Client: The target is a DUF3958 family protein from Enterococcus: MSNENKTINQWDELSLEERKIENAMDEATEMKRKIARIEDEYEELFAHTTHLAERLDKFSKNESDRYLFEDIQWQIRQKQKDVFHYLEDEKDTLQKELKELEDRDNEIFYEKKKMLVEEEYDGN

The starting antibody Fv is: VH: QVQLQQWGAGLLKPSETLSLTCAVYGGSYSSSYWSWIRQPPGKGLEWIGEIITRRITIYNPSLKSRVTISVDTSKNQFSLKLSSVTAADTAVYYCARHFYDGGHDYIENWGQGTLVTVSS VL: DVVMTQSPLSLPVTPGEPASISCRSSQSYLFSSGKDRLDWYLQKPGQSPQLLIYLASNRFSGVPDRFSGSGSGTDFTLKISRVEAEDVGVYYCMQQTAFTSTFGQGTKVEIK

Modelled complex:
């Protein structure tokens, strides 16, 4: 009775942790999808902004306007690097989190499987 | 320490597509972006283009219509394709890693170089 | 668009003597932060290029003190206070612009 109560409590604790892990994995996966959508939106924004800047440069009427547009284009190039560096860093963080959650989920799977085998032997 | 190893076919006929691959060892994607640079025999360095993430590319305007740079993050590799080659595309091609952390931006690591010869 | 012009293109030197390499940007519209992002690379014979100087004046890790960079705006200089035999090769400046990165033509440094 005492050993079966300890086993049941351990099983219930592992099952609760397993559900929490699955929820965390779902949330991380959804965040990765959100980041992918944000990447697509920024790629489109930067492509549009670059195209607009190129057209305005063609129609600039003096050196002062040209200098201003070329400075803006430079800033856009640096912002592209900043934005995608940040988003890639966030994806790497989420991927590490997913790997850790997957590893723990596997540990729980094998621990539960071991408990089932031990229960079968005790029944003999 | 980051190391770059590159490979691809070194002898091409005119109109073929140049295809090179660069594998990255020991690198961090969050502080890195990737480029290709070439050097015709006896001449200077020419920047071909760069790829900041999997999707954002910037190419040398003189090559833009023929160039594709891509990344395979599952293999830690990036590649160069240059279509419709001519003898003018004969060069040593280098892959390169840029270090970037918001305040620094420079080429820190270079591949060993691959000579690509386009027969006339 | 932007042209980076190095001078001289060939620089024969006597070991122990100083050397100086100039790099100029063709366009003055580059703002100071962009112009200060001028890098210097050395390509030794038979080797891939290697970084010497970044942000116009900062020596990269492991680069000897005899190398120094200076300049701002459109005019930049790399100096070698005393050339050694291992310093032979082609020196390139490089600057990022709005939509490209541009190398200078190179300066070949050789021992006389």

Consultant: All structures and binding effects here are computed predictions, not measurements.

Client: Numbering runs sequentially along each chain, with H: for heavy, L: for light and no prefix for the target. The first design has H:Thr53Ser and L:Thr100Asn. H:Thr53 rests on Phe84, and L:Thr100 makes a backbone hydrogen bond with Arg77. What happens?

Consultant: It ranks better and becomes the current lead. H:Ser53, in CDR-H2, keeps Phe84 and hydrogen-bonds to Glu43, while L:Asn100 has no stable contact. The new bond may explain the gain, though neither swap is isolated.

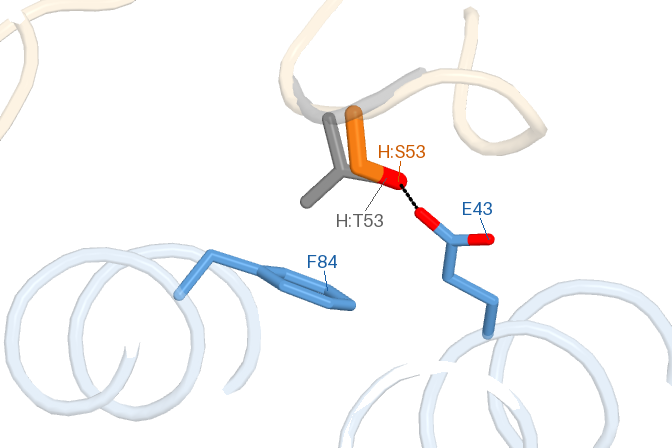
H:Thr53Ser near Glu43 and Phe84, with the old binder overlaid on the new pose: old side chain gray, new orange, target residues blue. In every panel, a dashed line is a polar contact in that particular model; the description keeps to bonds found in a majority of the models.

Client: What about H:Ile56Phe, H:Asp105Ser and L:Ser32Phe? H:Ile56 touches Glu43, Gln80 and Phe84, H:Asp105 salt-bridges Lys81, and L:Ser32 hydrogen-bonds to Asp71 and Gln75.

Consultant: Together they are expected to hurt. H:Phe56 keeps Gln80 and Phe84, but the salt bridge and the hydrogen bonds disappear, which probably accounts for the drop.

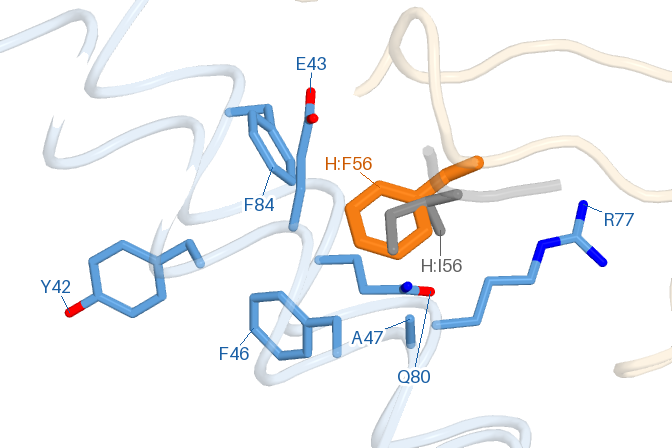
H:Ile56Phe near Glu43, Gln80 and Phe84.

Client: And H:Arg54Glu, H:Tyr100His and L:Phe31Tyr? H:Arg54 salt-bridges Asp40 and Glu43, H:Tyr100 contacts Lys81 and Asp82, and L:Phe31 meets Tyr67, Glu70 and Asp71.

Consultant: This ranks worse. H:His100 hydrogen-bonds to Gln78 and Asp82, and L:Tyr31 keeps the same neighbors. H:Glu54 loses the bridges and is plausibly repelled by that acidic patch.

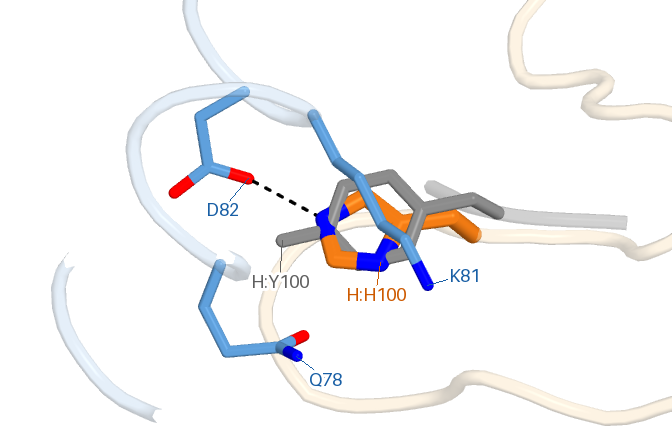
H:Tyr100His beside Gln78, Lys81 and Asp82.

Client: Next come H:Ile52Leu, H:Ser53Thr and L:Phe31Tyr. H:Ile52 lies against Lys81 and Phe84, H:Ser53 bonds to Glu43, and L:Phe31 touches Tyr67, Glu70 and Asp71.

Consultant: The ranking hardly moves, so the current lead stays. H:Leu52 adds Gln80, H:Thr53 loses the hydrogen bond, and L:Tyr31 loses Tyr67. These conservative changes may offset one another.

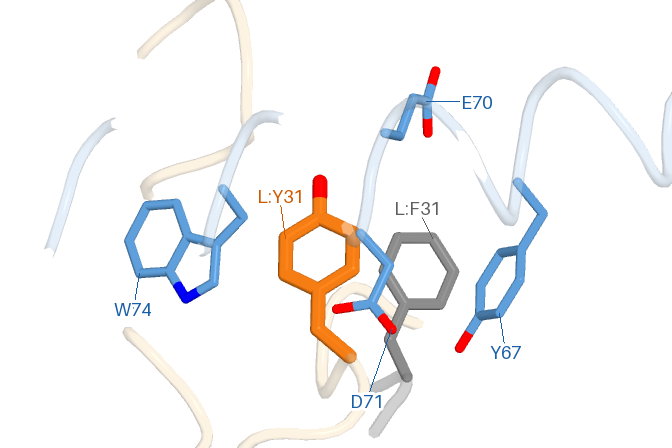
L:Phe31Tyr near Tyr67, Glu70, Asp71 and Trp74.

Client: How do H:Arg55His, H:Ile56Met and L:Ala98Phe fare? Both old heavy-chain residues touch Glu43, and L:Ala98, in CDR-L3, sits against Gln73 and Trp74.

Consultant: They rank far worse. Each new side chain reaches more target residues, yet the H:Glu50–Arg77 and H:Lys64–Glu54 salt bridges go, as does the H:Ser53–Glu43 bond. L:Phe98, now against Arg77, may crowd the interface.

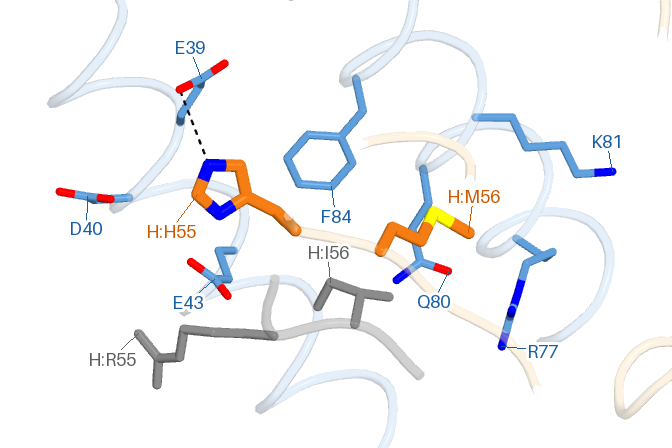
H:Ile56Met and H:Arg55His near Glu39, Glu43, Gln80 and Phe84.

Client: What of H:Ser53Trp, L:Tyr29Asn and L:Arg37Phe? H:Ser53 contacts Glu43 and Phe84, while in CDR-L1, L:Tyr29 brushes Glu70 and L:Arg37 leans on Trp74.

Consultant: They are about neutral, leaving the current lead in place. H:Trp53 spreads over Glu39, Glu43 and Phe84, perhaps making up for the lost hydrogen bond. L:Asn29 finds no lasting partner, and L:Phe37 keeps Trp74, suggesting that this contact needs no charge.

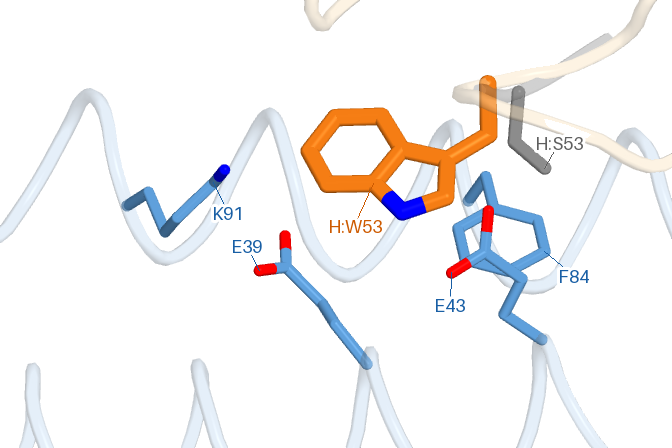
H:Ser53Trp beside Glu39, Glu43 and Phe84.

Client: Take H:Gly102Ala, L:Thr97Ile and L:Ala98Leu. H:Gly102 grazes Asp82, L:Thr97 grazes Trp74, and L:Ala98 contacts Gln73 and Trp74.

Consultant: These are expected to hurt badly. No reliable pose emerges, so contacts cannot explain it, though enlarging L:Ala98 is again a suspect.

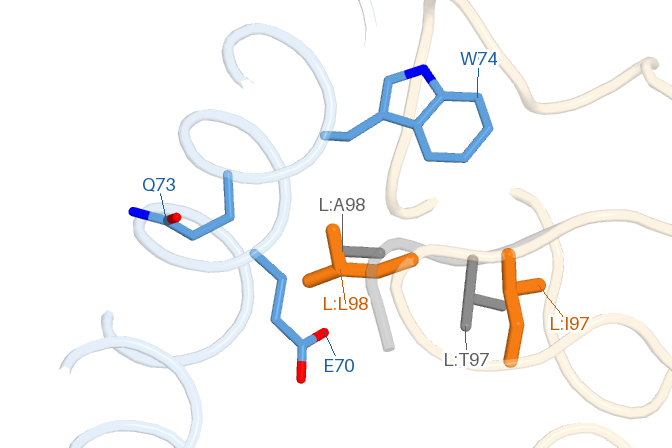
L:Ala98Leu and L:Thr97Ile near Glu70, Gln73 and Trp74.

Client: And H:Ile52Asp with H:Ile56Phe and H:Tyr100His? Both isoleucines touch Phe84, and H:Tyr100, in CDR-H3, lies against Lys81 and hydrogen-bonds to Asp82.

Consultant: That design ranks far worse, and its pose is too uncertain to read. Putting a charge beside the nonpolar ring of Phe84 could be costly, but the other swaps may share the blame.

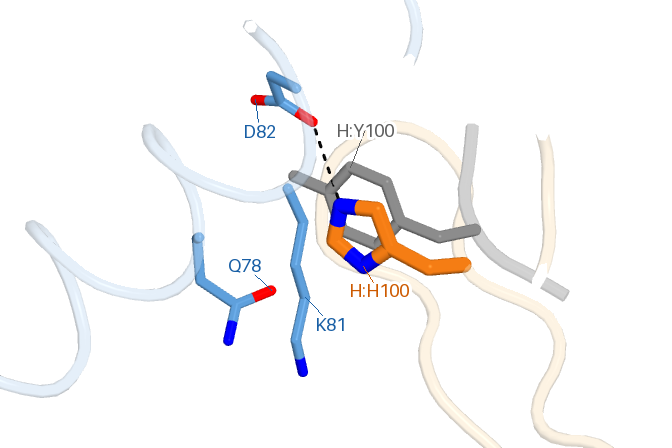
H:Tyr100His near Gln78, Lys81 and Asp82.

Client: How about H:Asp105Met and L:Phe99Lys? H:Asp105 pairs with Lys81, and L:Phe99 rests against Phe69 and Gln73.

Consultant: The pair is expected to hurt. L:Lys99 trades its packing for a salt bridge with Asp57. H:Met105 still touches Lys81, but that lysine loses its salt bridge and its hydrogen bond with H:Tyr33. The losses seem to outweigh the gains.

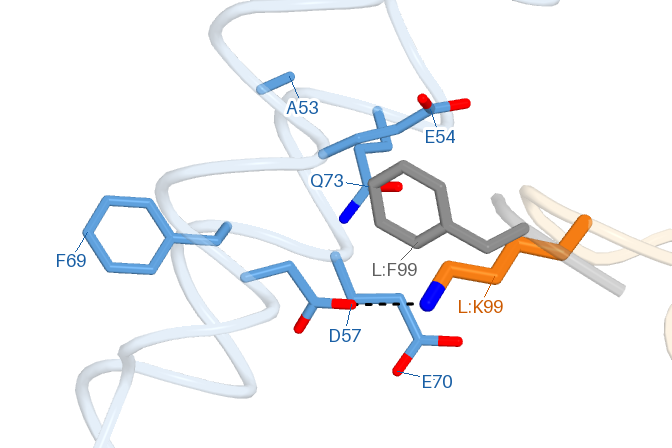
L:Phe99Lys near Asp57, Phe69 and Gln73.

Client: Consider H:Ile52Thr, L:Ser28Trp and L:Thr97Ala. H:Ile52 meets Lys81 and Phe84, whereas L:Ser28 only skims Tyr67, and L:Thr97 only skims Trp74.

Consultant: It ranks worse than the current lead. L:Ala97 gains a backbone hydrogen bond with Arg77, but neither H:Thr52 nor L:Trp28 holds a contact, and H:Ser53 leaves Glu43 and Phe84. A smaller, more polar residue at H:52 probably anchors the loop less well.

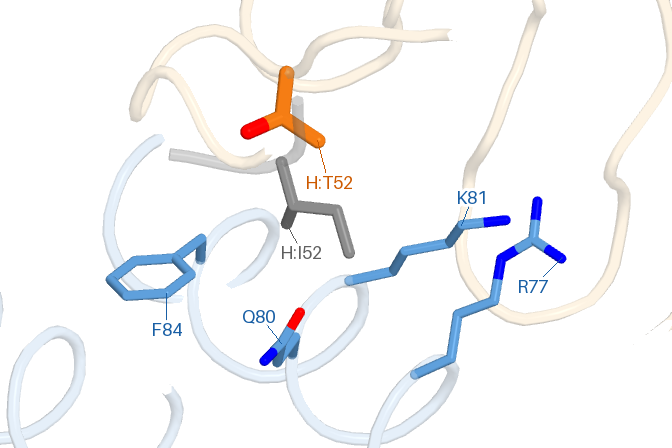
H:Ile52Thr near Gln80, Lys81 and Phe84.

Client: What do H:Ser30Ala, H:Glu50Asp and L:Ser32Arg do? H:Ser30, in CDR-H1, touches His85 and Glu88 and hydrogen-bonds to Asp89. H:Glu50 salt-bridges Arg77, and L:Ser32 bonds to Asp71 and Gln75.

Consultant: They make little difference and are not kept. H:Ala30 retains its neighbors without the Asp89 bond, and the shorter H:Asp50 loses Arg77. A new salt bridge from L:Arg32 to Asp71 may compensate.

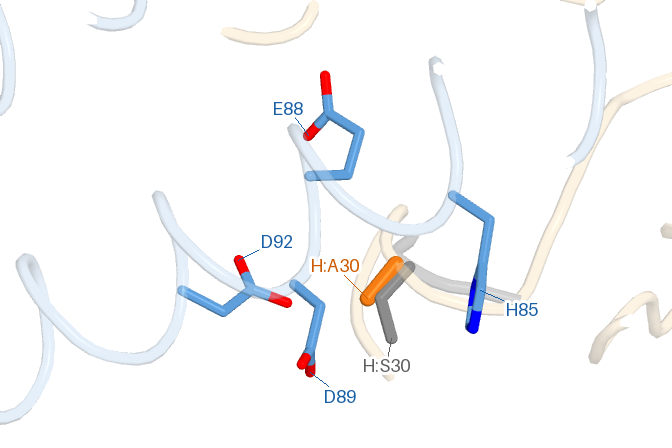
H:Ser30Ala beside His85, Glu88 and Asp89.

Client: Then there are H:Ser31Asn and H:Ile52Asp. H:Ser31 scarcely reaches His85, while H:Ile52 sits on Lys81 and Phe84.

Consultant: Those are expected to hurt a great deal. Without a dependable pose there are no contacts to interpret, but suspicion again falls on replacing a hydrophobic anchor with aspartate.

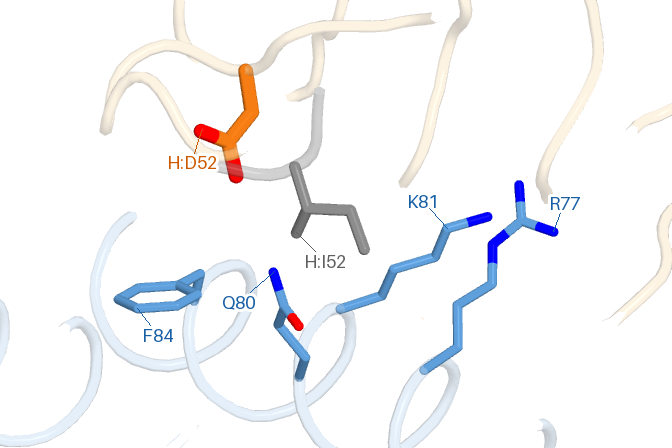
H:Ile52Asp near Gln80, Lys81 and Phe84.

Client: What if H:Ile52Asp comes with H:Gly102Phe and L:Ser28Tyr? H:Ile52 has the same partners, H:Gly102 lightly touches Asp82, and L:Ser28 brushes Tyr67.

Consultant: The combination ranks worse. H:Asp52 and L:Tyr28 have no stable partners, and H:Ser53 loses its contacts too. H:Phe102 settles against Asp82, His85 and Tyr86, which may soften the loss in CDR-H2.

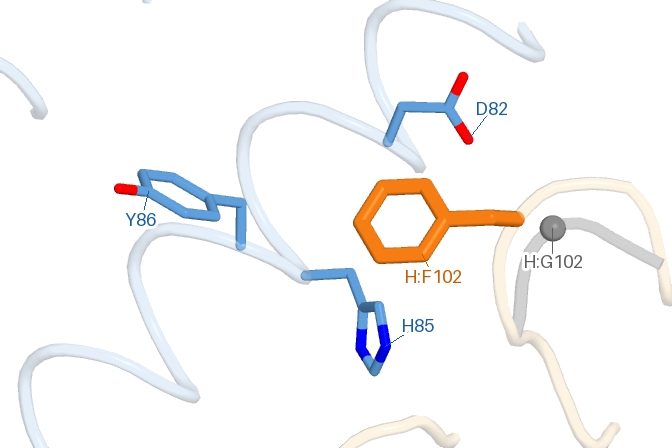
H:Gly102Phe beside Asp82, His85 and Tyr86.

Client: How do H:Arg55Gly, H:Ile56Val and L:Arg37Leu compare? H:Arg55 touches Glu43, H:Ile56 meets Glu43, Gln80 and Phe84, and L:Arg37 lies on Trp74.

Consultant: They are expected to help, and all three carry forward as the current lead. H:Val56 keeps those neighbors and adds Phe46, L:Leu37 keeps Trp74, and H:Gly55 just grazes Ala47. Leucine may suit the tryptophan ring, or CDR-H2 may fit more closely, but no swap can be credited alone.

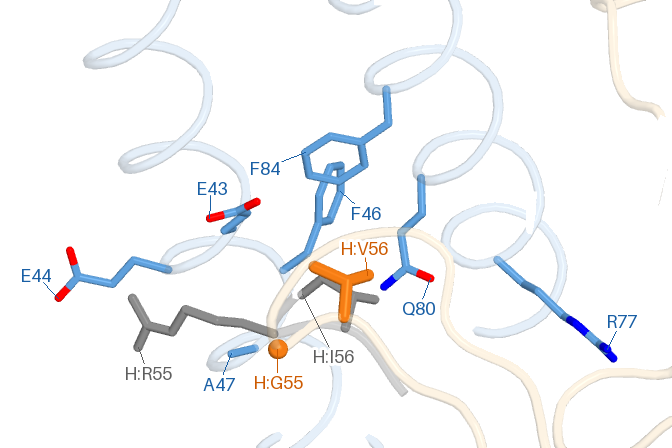
H:Ile56Val and H:Arg55Gly near Glu43, Phe46, Ala47 and Phe84.

Client: And H:Ile52Leu, H:Gly55Arg and H:Val56Tyr? H:Ile52 now touches Gln80, Lys81 and Phe84, H:Gly55 skims Ala47, and H:Val56 meets Glu43, Phe46, Gln80 and Phe84.

Consultant: This ranks better and takes over as the current lead. H:Leu52 keeps Lys81 and Phe84, and the restored H:Arg55 salt-bridges Asp40 and Glu43. H:Tyr56 nestles among Phe46, Ala47 and Phe84 and hydrogen-bonds to Thr50 and Gln80, offering a hydroxyl that phenylalanine lacks. Both the bridges and the tyrosine plausibly contribute.

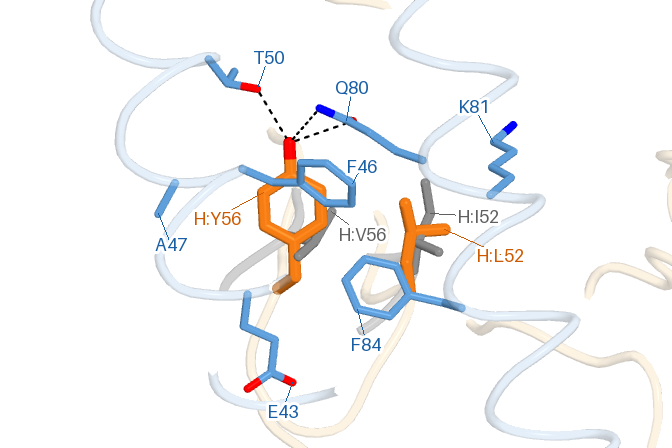
H:Val56Tyr and H:Ile52Leu near Phe46, Thr50, Gln80, Lys81 and Phe84.

Client: Which design is best overall?

Consultant: That one, which ranks far better than the start and has a confidently predicted interface. It carries H:Ile52Leu, H:Thr53Ser, H:Ile56Tyr, L:Arg37Leu and L:Thr100Asn: VH: QVQLQQWGAGLLKPSETLSLTCAVYGGSYSSSYWSWIRQPPGKGLEWIGEILSRRYTIYNPSLKSRVTISVDTSKNQFSLKLSSVTAADTAVYYCARHFYDGGHDYIENWGQGTLVTVSS VL: DVVMTQSPLSLPVTPGEPASISCRSSQSYLFSSGKDLLDWYLQKPGQSPQLLIYLASNRFSGVPDRFSGSGSGTDFTLKISRVEAEDVGVYYCMQQTAFNSTFGQGTKVEIK

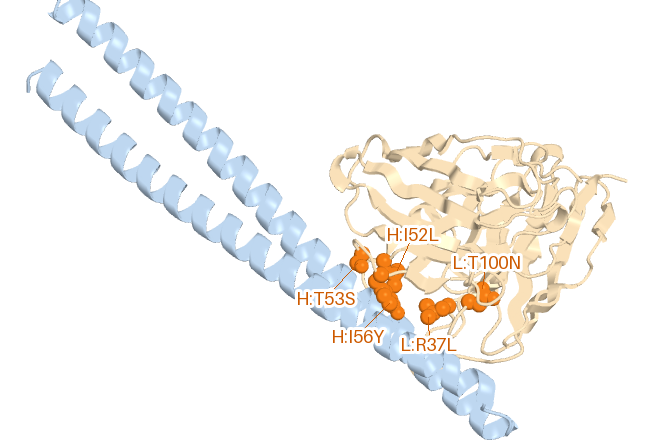
The final complex, with the target pale blue, the binder pale orange and side chains that differ from the start as orange spheres.

Client: So what does this target want from a binder?

Consultant: The predictions favor hydrophobic packing on its helices, bordered by complementary charges. Around Phe84, that means leucine or isoleucine at H:52 and tyrosine at H:56. H:Ser53 and arginines at H:54 and H:55 suit the acidic patch of Glu39, Asp40 and Glu43. Acidic H:Glu50 and H:Asp105 pair with Arg77 and Lys81, and H:Tyr33 and H:Tyr100 flank that lysine. On the light chain, the favored arrangement has L:Leu37 on Trp74, L:Phe99 by Phe69, a polar partner for Asp71 at L:32, and a small residue at L:98.

They disfavor aspartate or threonine at H:52, an acid at H:54, losing the charge at H:105, and bulk at L:98. Because every design combines swaps, each of these preferences remains an inference.